The target is a DinB-like domain-containing protein from Paenibacillus.

Target sequence: MEAHKQSLIHQLNLVVQSIRGILEQVTEQQLDLQPMAHKRSLRDMLAHLTLICAADLHIMNEATQTDMDRFYEEHTPHTIEEMKETLADAHQSLVEAMHSWSEEQWLEVKTAYWGVAYSRFEWMLEIILHLAHHRGQLFTLLCEHAAEPKIVMFE

Starting minibinder: SPYLGLSREEIQEALIEAGLDPQDAFWLVKNFAEELDALEPEQKADVVERMVELVREKGGNPDFTFYDAADAMQAFIAEYQ

Modelled complex:
């Protein structure tokens, strides 16, 4: 279990550091671009990405839909500096939780409010996949509509 | 229609069950709330049903983004305007 935990933390840290790299290279003006004429900006996509570690930790702790709707409304960052803080705090909270789980807790099944049930171990795989998926979507849109971020996506 | 009379939260849940990211579902429904509420109840149910079917079909495709979902929602609503 310890070796598996360290591998998850390593991959989580890699994807989070790449997202931090994007935050260091974009400007507020670039984030206000709306690639489609439909109510969501690159700012909203990047803000979403910075929250994933914290949001998915709450979901893994069996937060209700009402809890999560409030969380998104209240905690979504707006400026690049707020996003940097949000990403760092969310990442730290998730890693601290990962260090706190016993072997039994890592295997305990947790159920999202929409019914999906995974062990905490599988939830961590899902979180890493979730981050990488949305990073990929954002990266493509930045390359198309702004400028290619110079980041290391994979070692 | 199983989608007749759904609240905002129930529409979000239906989209999530179909495969949409929970945060994307929240923002999609919030962003289109006024347009959805302007529809007749049966029209709103039809839009929701078509969105659920689309997400179920396309939600696992890595090329299907929030923008594709928003474009579809807009188009389905526009059929009734």
């Amino acid at each position: 279990m310890e070796a598996h935990k360290q591998s998850l933390i390593h991959q989580l840290n890699l994807v989070v550091q790449s997202i931090r790299g994007i935050l260091e290279q974009v400007t507020e003006q670039q984030l206000d671009l709306q690639p489609m004429a439909h109510k969501r900006s690159l700012r909203d996509m990047l803000a979403h990405l910075t929250l994933i570690c914290a949001a998915d930790l709450h979901i893994m702790n069996e937060a209700t839909q009402t809890d999560m709707d409030r969380f998104y409304e209240e905690h979504t960052p707006h400026t690049i500096e707020e996003m940097k803080e949000t990403l760092a705090d969310a990442h730290q909270s998730l890693v601290e939780a990962m260090h706190s789980w016993s072997e039994e807790q890592w295997l305990e099944v947790k159920t999202a409010y929409w019914g999906v049930a995974y062990s905490r171990f599988e939830w961590m795989l899902e979180i890493i996949l979730h981050l990488a998926h949305h990073r990929g979507q954002l990266f493509t849109l930045l390359c198309e509509h702004a400028a290619e971020p110079k980041i290391v996506m994979f070692e | 229609s199983p989608y007749l009379g759904l609240s905002r939260e129930e529409i979000q849940e239906a989209l999530i069950e179909a495969g949409l990211d929970p945060q994307d579902a929240f923002w999609l429904v919030k962003n289109f709330a006024e347009e959805l509420d302007a529809l007749e109840p049966e029209q709103k149910a039809d839009v929701v049903e078509r969105m659920v079917e689309l997400v179920r079909e396309k939600g696992g495709n890595p090329d299907f983004t929030f923008y594709d979902a928003a474009d579809a929602m807009q188009a389905f609503i526009a059929e009734y305007q």

All structures and binding effects described here are computed predictions, not measurements.

## Phe32 to tyrosine

What does one added hydroxyl do, in the edit F32Y on the binder's second helix? Predicted binding hardly changes, so the starting design remains the incumbent, the best so far and the base for the next edit. Phe32 has no consistent partner, whereas Tyr32 rests against the target's Lys39. Contacts also shift around binder Tyr67, and binder Gln74 leaves the target's His38, so gains and losses may cancel.

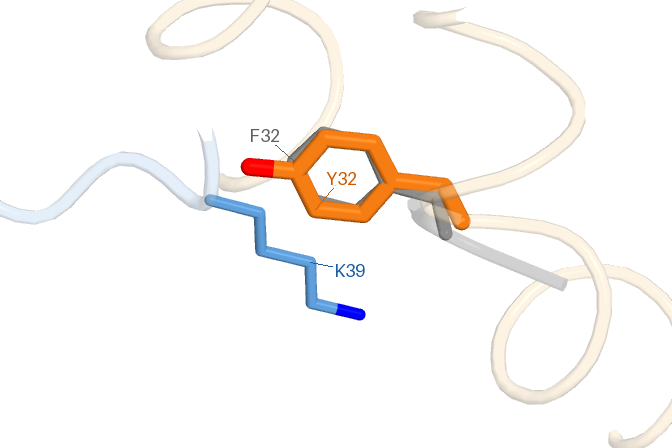
F32Y beside target Lys39, with the old side chain in gray, the new one in orange and the target in blue. Each close-up shows one of several predicted models, with close polar atoms joined by dashes; the discussion ignores those that don't recur across predictions.

## Gln23 to threonine

Can a shorter polar residue serve in the second helix, as in Q23T? This variant is predicted to bind more weakly. Gln23 hydrogen-bonds to the target's His48 and lies against both that ring and Tyr72. The variant cannot be placed reliably on the target, but threonine plausibly lacks the reach for those contacts.

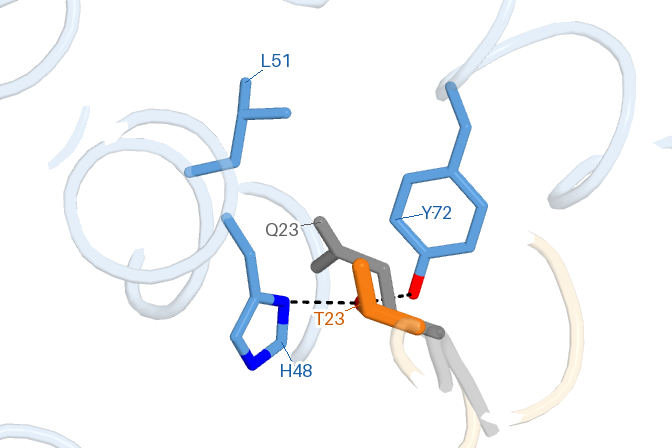
Q23T with target His48, Leu51 and Tyr72.

## Asp21 to valine

What if D21V makes the loop between the first two helices more hydrophobic? The edit is predicted to impair binding severely. Asp21 hydrogen-bonds to the target's His48, His130 and His134. No dependable arrangement emerges for the variant, probably because valine offers these clustered histidines no side-chain oxygen to bond with.

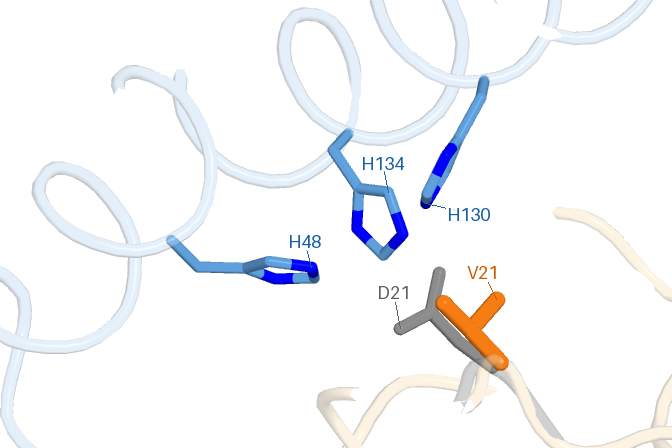
D21V, laid onto the earlier design's pose, with target His48, His130 and His134.

## Pro22 to isoleucine

How does P22I fare, at the start of the second helix? It ranks lower than the incumbent. Pro22 sits against the target's Trp114, while the position of Ile22 is uncertain. Proline suits both the first turn of a helix and the face of an aromatic ring, and isoleucine may give up either advantage.

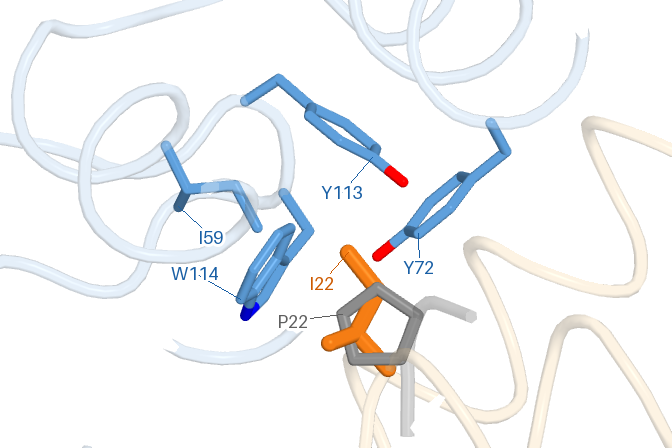
P22I among target Ile59, Tyr72, Tyr113 and Trp114.

## Phe26 to arginine

What happens when F26R trades a ring in the second helix for a positive charge? The complex is predicted to be greatly destabilized. Phe26 lies against the target's Asp69 and Tyr72. Arginine might seem a natural partner for that aspartate, yet the variant has no trustworthy binding geometry, which suggests that the fit of the ring matters more than a possible charge pair.

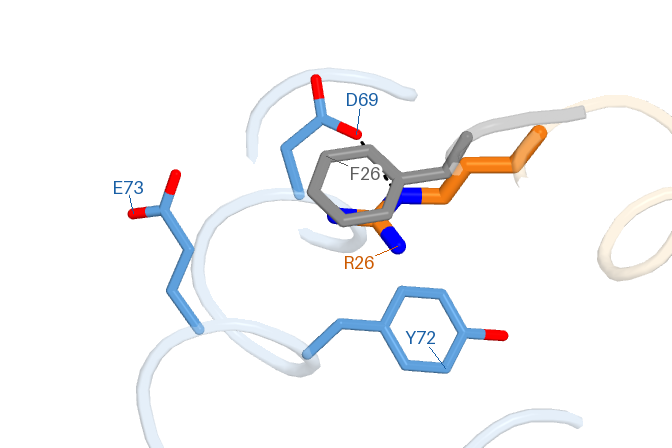
F26R with target Asp69, Tyr72 and Glu73.

## Ile16 to methionine

Is one hydrophobic residue as good as another in the first helix, as with I16M? The variant is expected to be a weaker binder. Ile16 nestles against the target's Tyr113 and Trp114. Methionine's contacts are unresolved, but its flexible chain may fit those rings less snugly than branched isoleucine does.

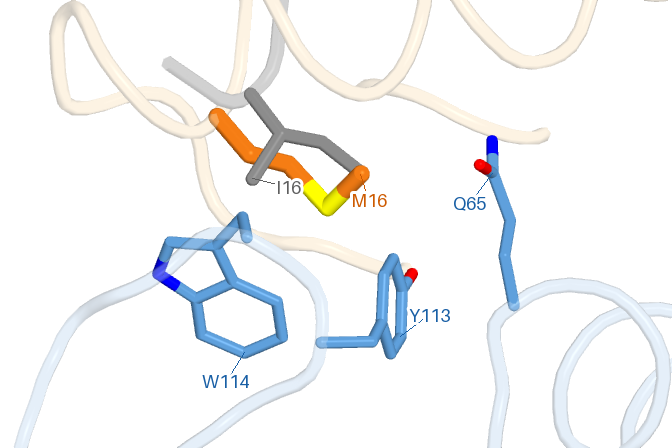
I16M near target Gln65, Tyr113 and Trp114.

## Glu13 to aspartate

Does it matter if E13D shortens an acid in the first helix by one carbon? It does: the edit is predicted to impair binding. Glu13 only grazes the target's Gln65 and Tyr113, and the variant's placement is uncertain, so contacts do not explain the result. Aspartate's lower tendency to form helices is one possible cause.

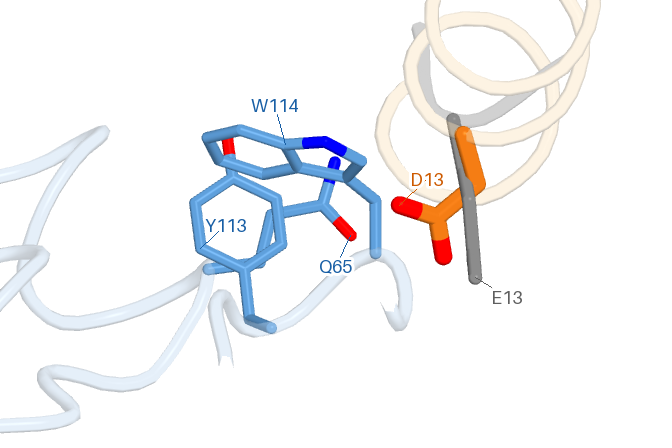
E13D with target Gln65, Tyr113 and Trp114.

## Glu35 to arginine

What follows from reversing a charge late in the second helix with E35R? The variant ranks lower. Glu35 has no persistent contact in the starting design, and the modelled complex with arginine is too uncertain to read, leaving the loss unexplained.

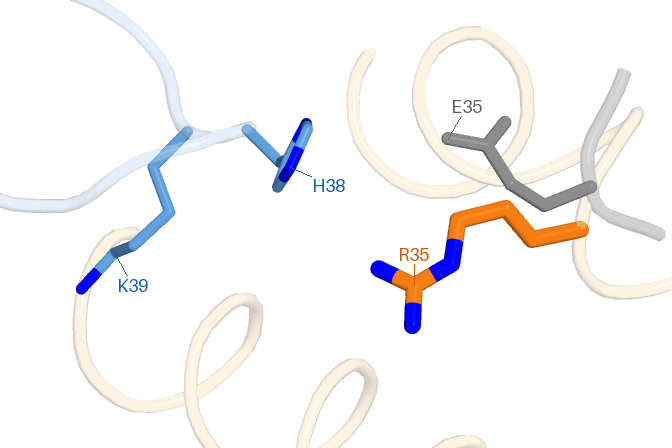
E35R near target His38 and Lys39.

## Tyr67 to phenylalanine

Does the fourth helix miss the hydroxyl that Y67F removes? Predicted binding is essentially unchanged, and the edit is not kept. Tyr67 leans on the target's Pro35, Met36, Arg40, Met45 and Leu141 and hydrogen-bonds to the Arg40 backbone. Phe67 covers much of the same patch, losing that bond but making a backbone hydrogen bond with the target's His38. The hydroxyl appears dispensable.

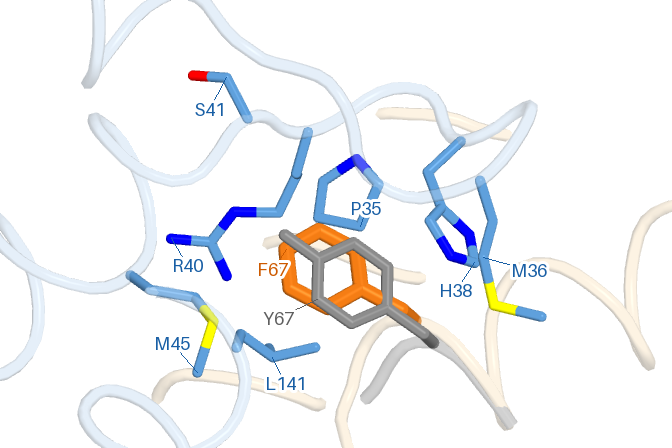
Y67F with target residues including Pro35, His38, Arg40, Met45 and Leu141.

## Trp27 to arginine

Can arginine stand in for tryptophan in the second helix, as in W27R? The variant is predicted to bind far more weakly. Trp27 rests on the target's Thr76, and no reliable docking is found with arginine. That contact alone hardly explains so large a loss; removing a broad ring while adding positive charge near the target's Arg40 may contribute.

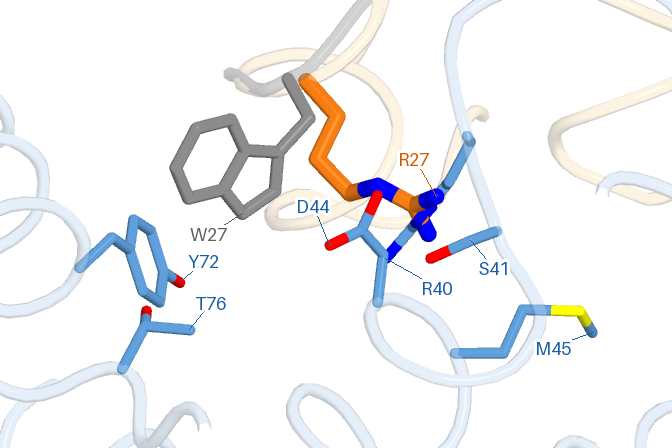
W27R, laid onto the earlier design's pose, with target residues including Arg40, Tyr72 and Thr76.

## Glu9 to leucine

What comes of E9L, which removes a charge early in the first helix? It is predicted to destabilize the complex. Glu9 touches the target's Gln65 and makes a backbone hydrogen bond with it, but also sits near the like-charged Asp69. Leucine's contacts cannot be assigned; perhaps any relief from repulsion is outweighed by a poor match to this polar patch.

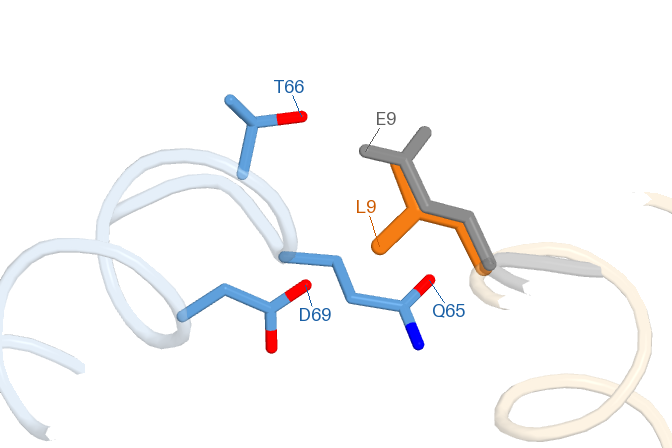
E9L beside target Gln65, Thr66 and Asp69.

## Asp21 to serine

Would a small polar residue do in the loop after the first helix, as in D21S? This variant ranks far lower. The hydrogen bonds from Asp21 to the target's His48, His130 and His134 give way to an ill-defined complex. Polarity alone seems insufficient, since a neutral hydroxyl cannot reproduce a carboxylate's charge and paired oxygens.

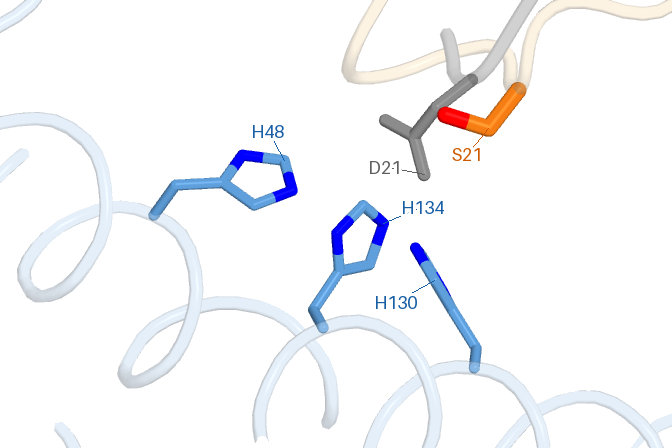
D21S with target His48, His130 and His134.

## Tyr67 to asparagine

What if Y67N replaces a ring in the fourth helix with a small amide? The variant is predicted to bind much more tightly and becomes the incumbent. Asn67 gives up tyrosine's contacts with the target's Pro35, Met36, Met45 and Leu141, but keeps the hydrogen bond to the Arg40 backbone and settles against Lys39 and Arg40.

Elsewhere, binder Asp21 now presses against target His48, binder Trp27 meets target Glu73, and binder Asn31 gains a backbone hydrogen bond with target His38, which binder Gln74 no longer touches. Since phenylalanine makes little difference here, shedding the ring's bulk may be what lets the binder seat better.

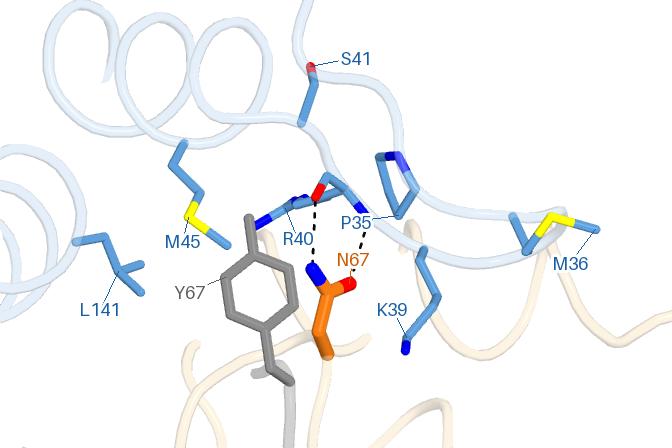
Y67N with target residues including Pro35, Lys39, Arg40 and Met45.

## Asp21 to glycine

With Asn67 in place, can the loop after the first helix lose a side chain through D21G? The result is expected to be a weaker binder than the incumbent. Gly21 retains none of aspartate's contacts with the target's His48, His130 and His134. Hydrogen bonds from binder Asp24 to target His48 and from the binder's Phe64 backbone to target Gln137 also vanish, although binder Trp27 picks up target Tyr72. Asp21 thus appears to steady the interface beyond its own contacts.

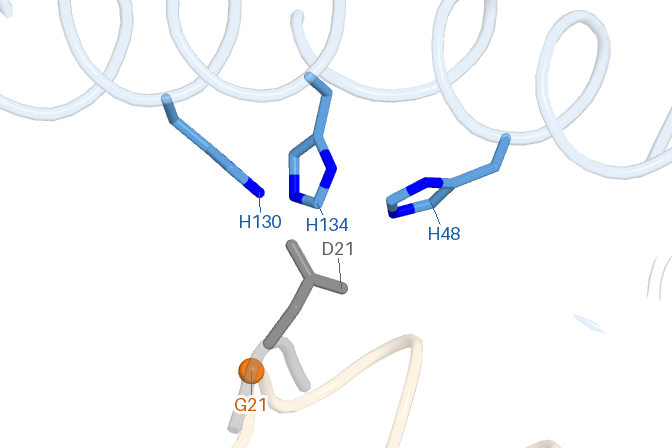
D21G beside target His48, His130 and His134.

## Glu17 to arginine

How does a charge reversal in the first helix, E17R, turn out? It is predicted to improve binding greatly, and it joins Y67N in the incumbent. Glu17 merely brushes the target's Trp114, whereas Arg17 lies against that residue and hydrogen-bonds to its backbone. The likely advantage is arginine's longer reach and its ability to donate a hydrogen bond, which charged glutamate cannot do.

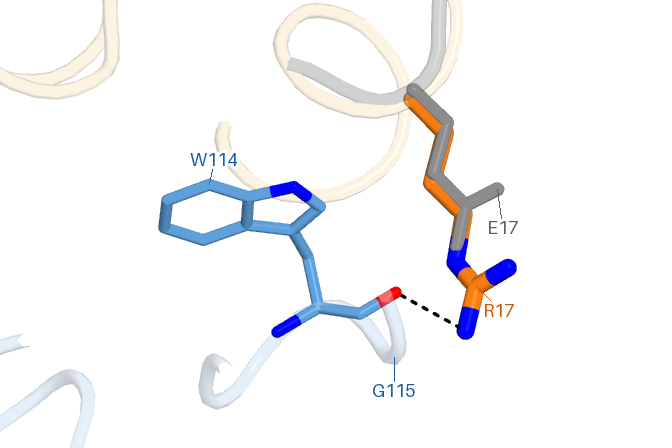
E17R with target Trp114 and Gly115.

## Asn61 to histidine

What does N61H change, in the loop before the fourth helix? The variant ranks about level with the incumbent, so Asn61 stays. Both side chains make only glancing contact with the target's His133 and Gln137, which suggests that neither contributes much.

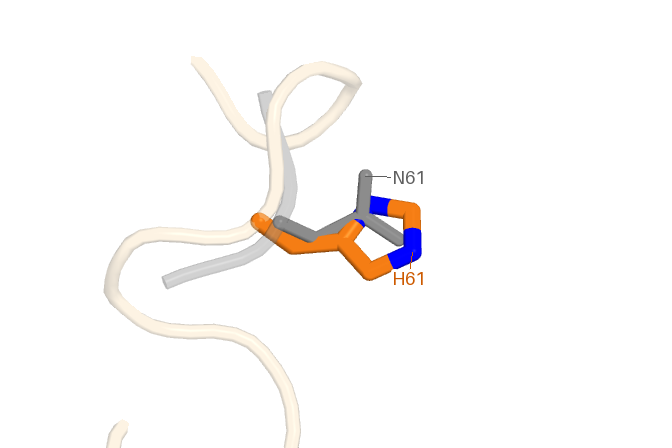
N61H, with no target residue close enough to be drawn.

## Glu35 to tyrosine

Does an aromatic ring suit the far end of the second helix, as in E35Y? The edit is predicted to impair binding and is dropped. In the incumbent, Glu35 hydrogen-bonds to the target's His38, while Tyr35 finds no lasting partner. Losing that bond may matter here, though it cannot explain E35R, made in a design that lacks it.

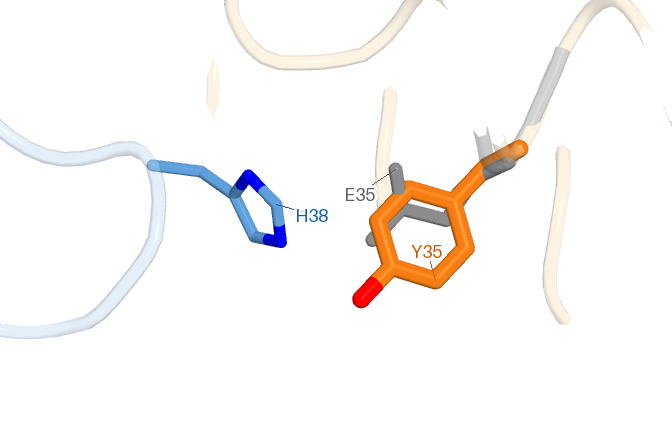
E35Y beside target His38.

## What this target wants

The best design overall carries Y67N and E17R. It ranks far higher than the start, and its interface is predicted with confidence.

Final sequence: SPYLGLSREEIQEALIRAGLDPQDAFWLVKNFAEELDALEPEQKADVVERMVELVREKGGNPDFTFNDAADAMQAFIAEYQ

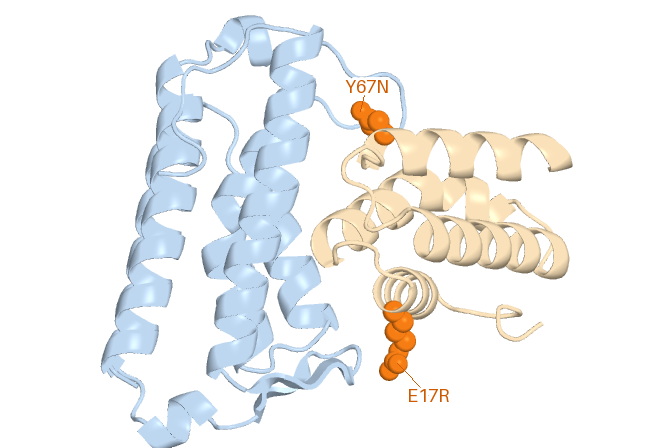
The whole final complex, with the target in pale blue, the binder in pale orange and the side chains from E17R and Y67N as orange spheres.

The predictions favor an aspartate at binder position 21, facing the target's His48, His130 and His134. In the second helix they favor the long amide of Gln23 and the rings of Phe26 and Trp27, which together cover the target's Arg40, His48, Asp69, Tyr72 and Glu73. Binder Asp24, Lys30 and Asp71 form salt bridges with target Arg40, Glu73 and Lys39 respectively, though no variant tests them.

Around the target's Trp114, the preferred binder residues are branched Ile16, compact Pro22 and an arginine at 17 that reaches the backbone. At binder position 67, a small amide bonded to the target's Arg40 backbone is favored over either ring tried, even though the rings touch more of the target.

The predictions argue against removing the binder's carboxylate at 21, putting arginine at 26 or 27, or assuming that its glutamates at 9, 13 and 35 are free to change because their contacts look modest.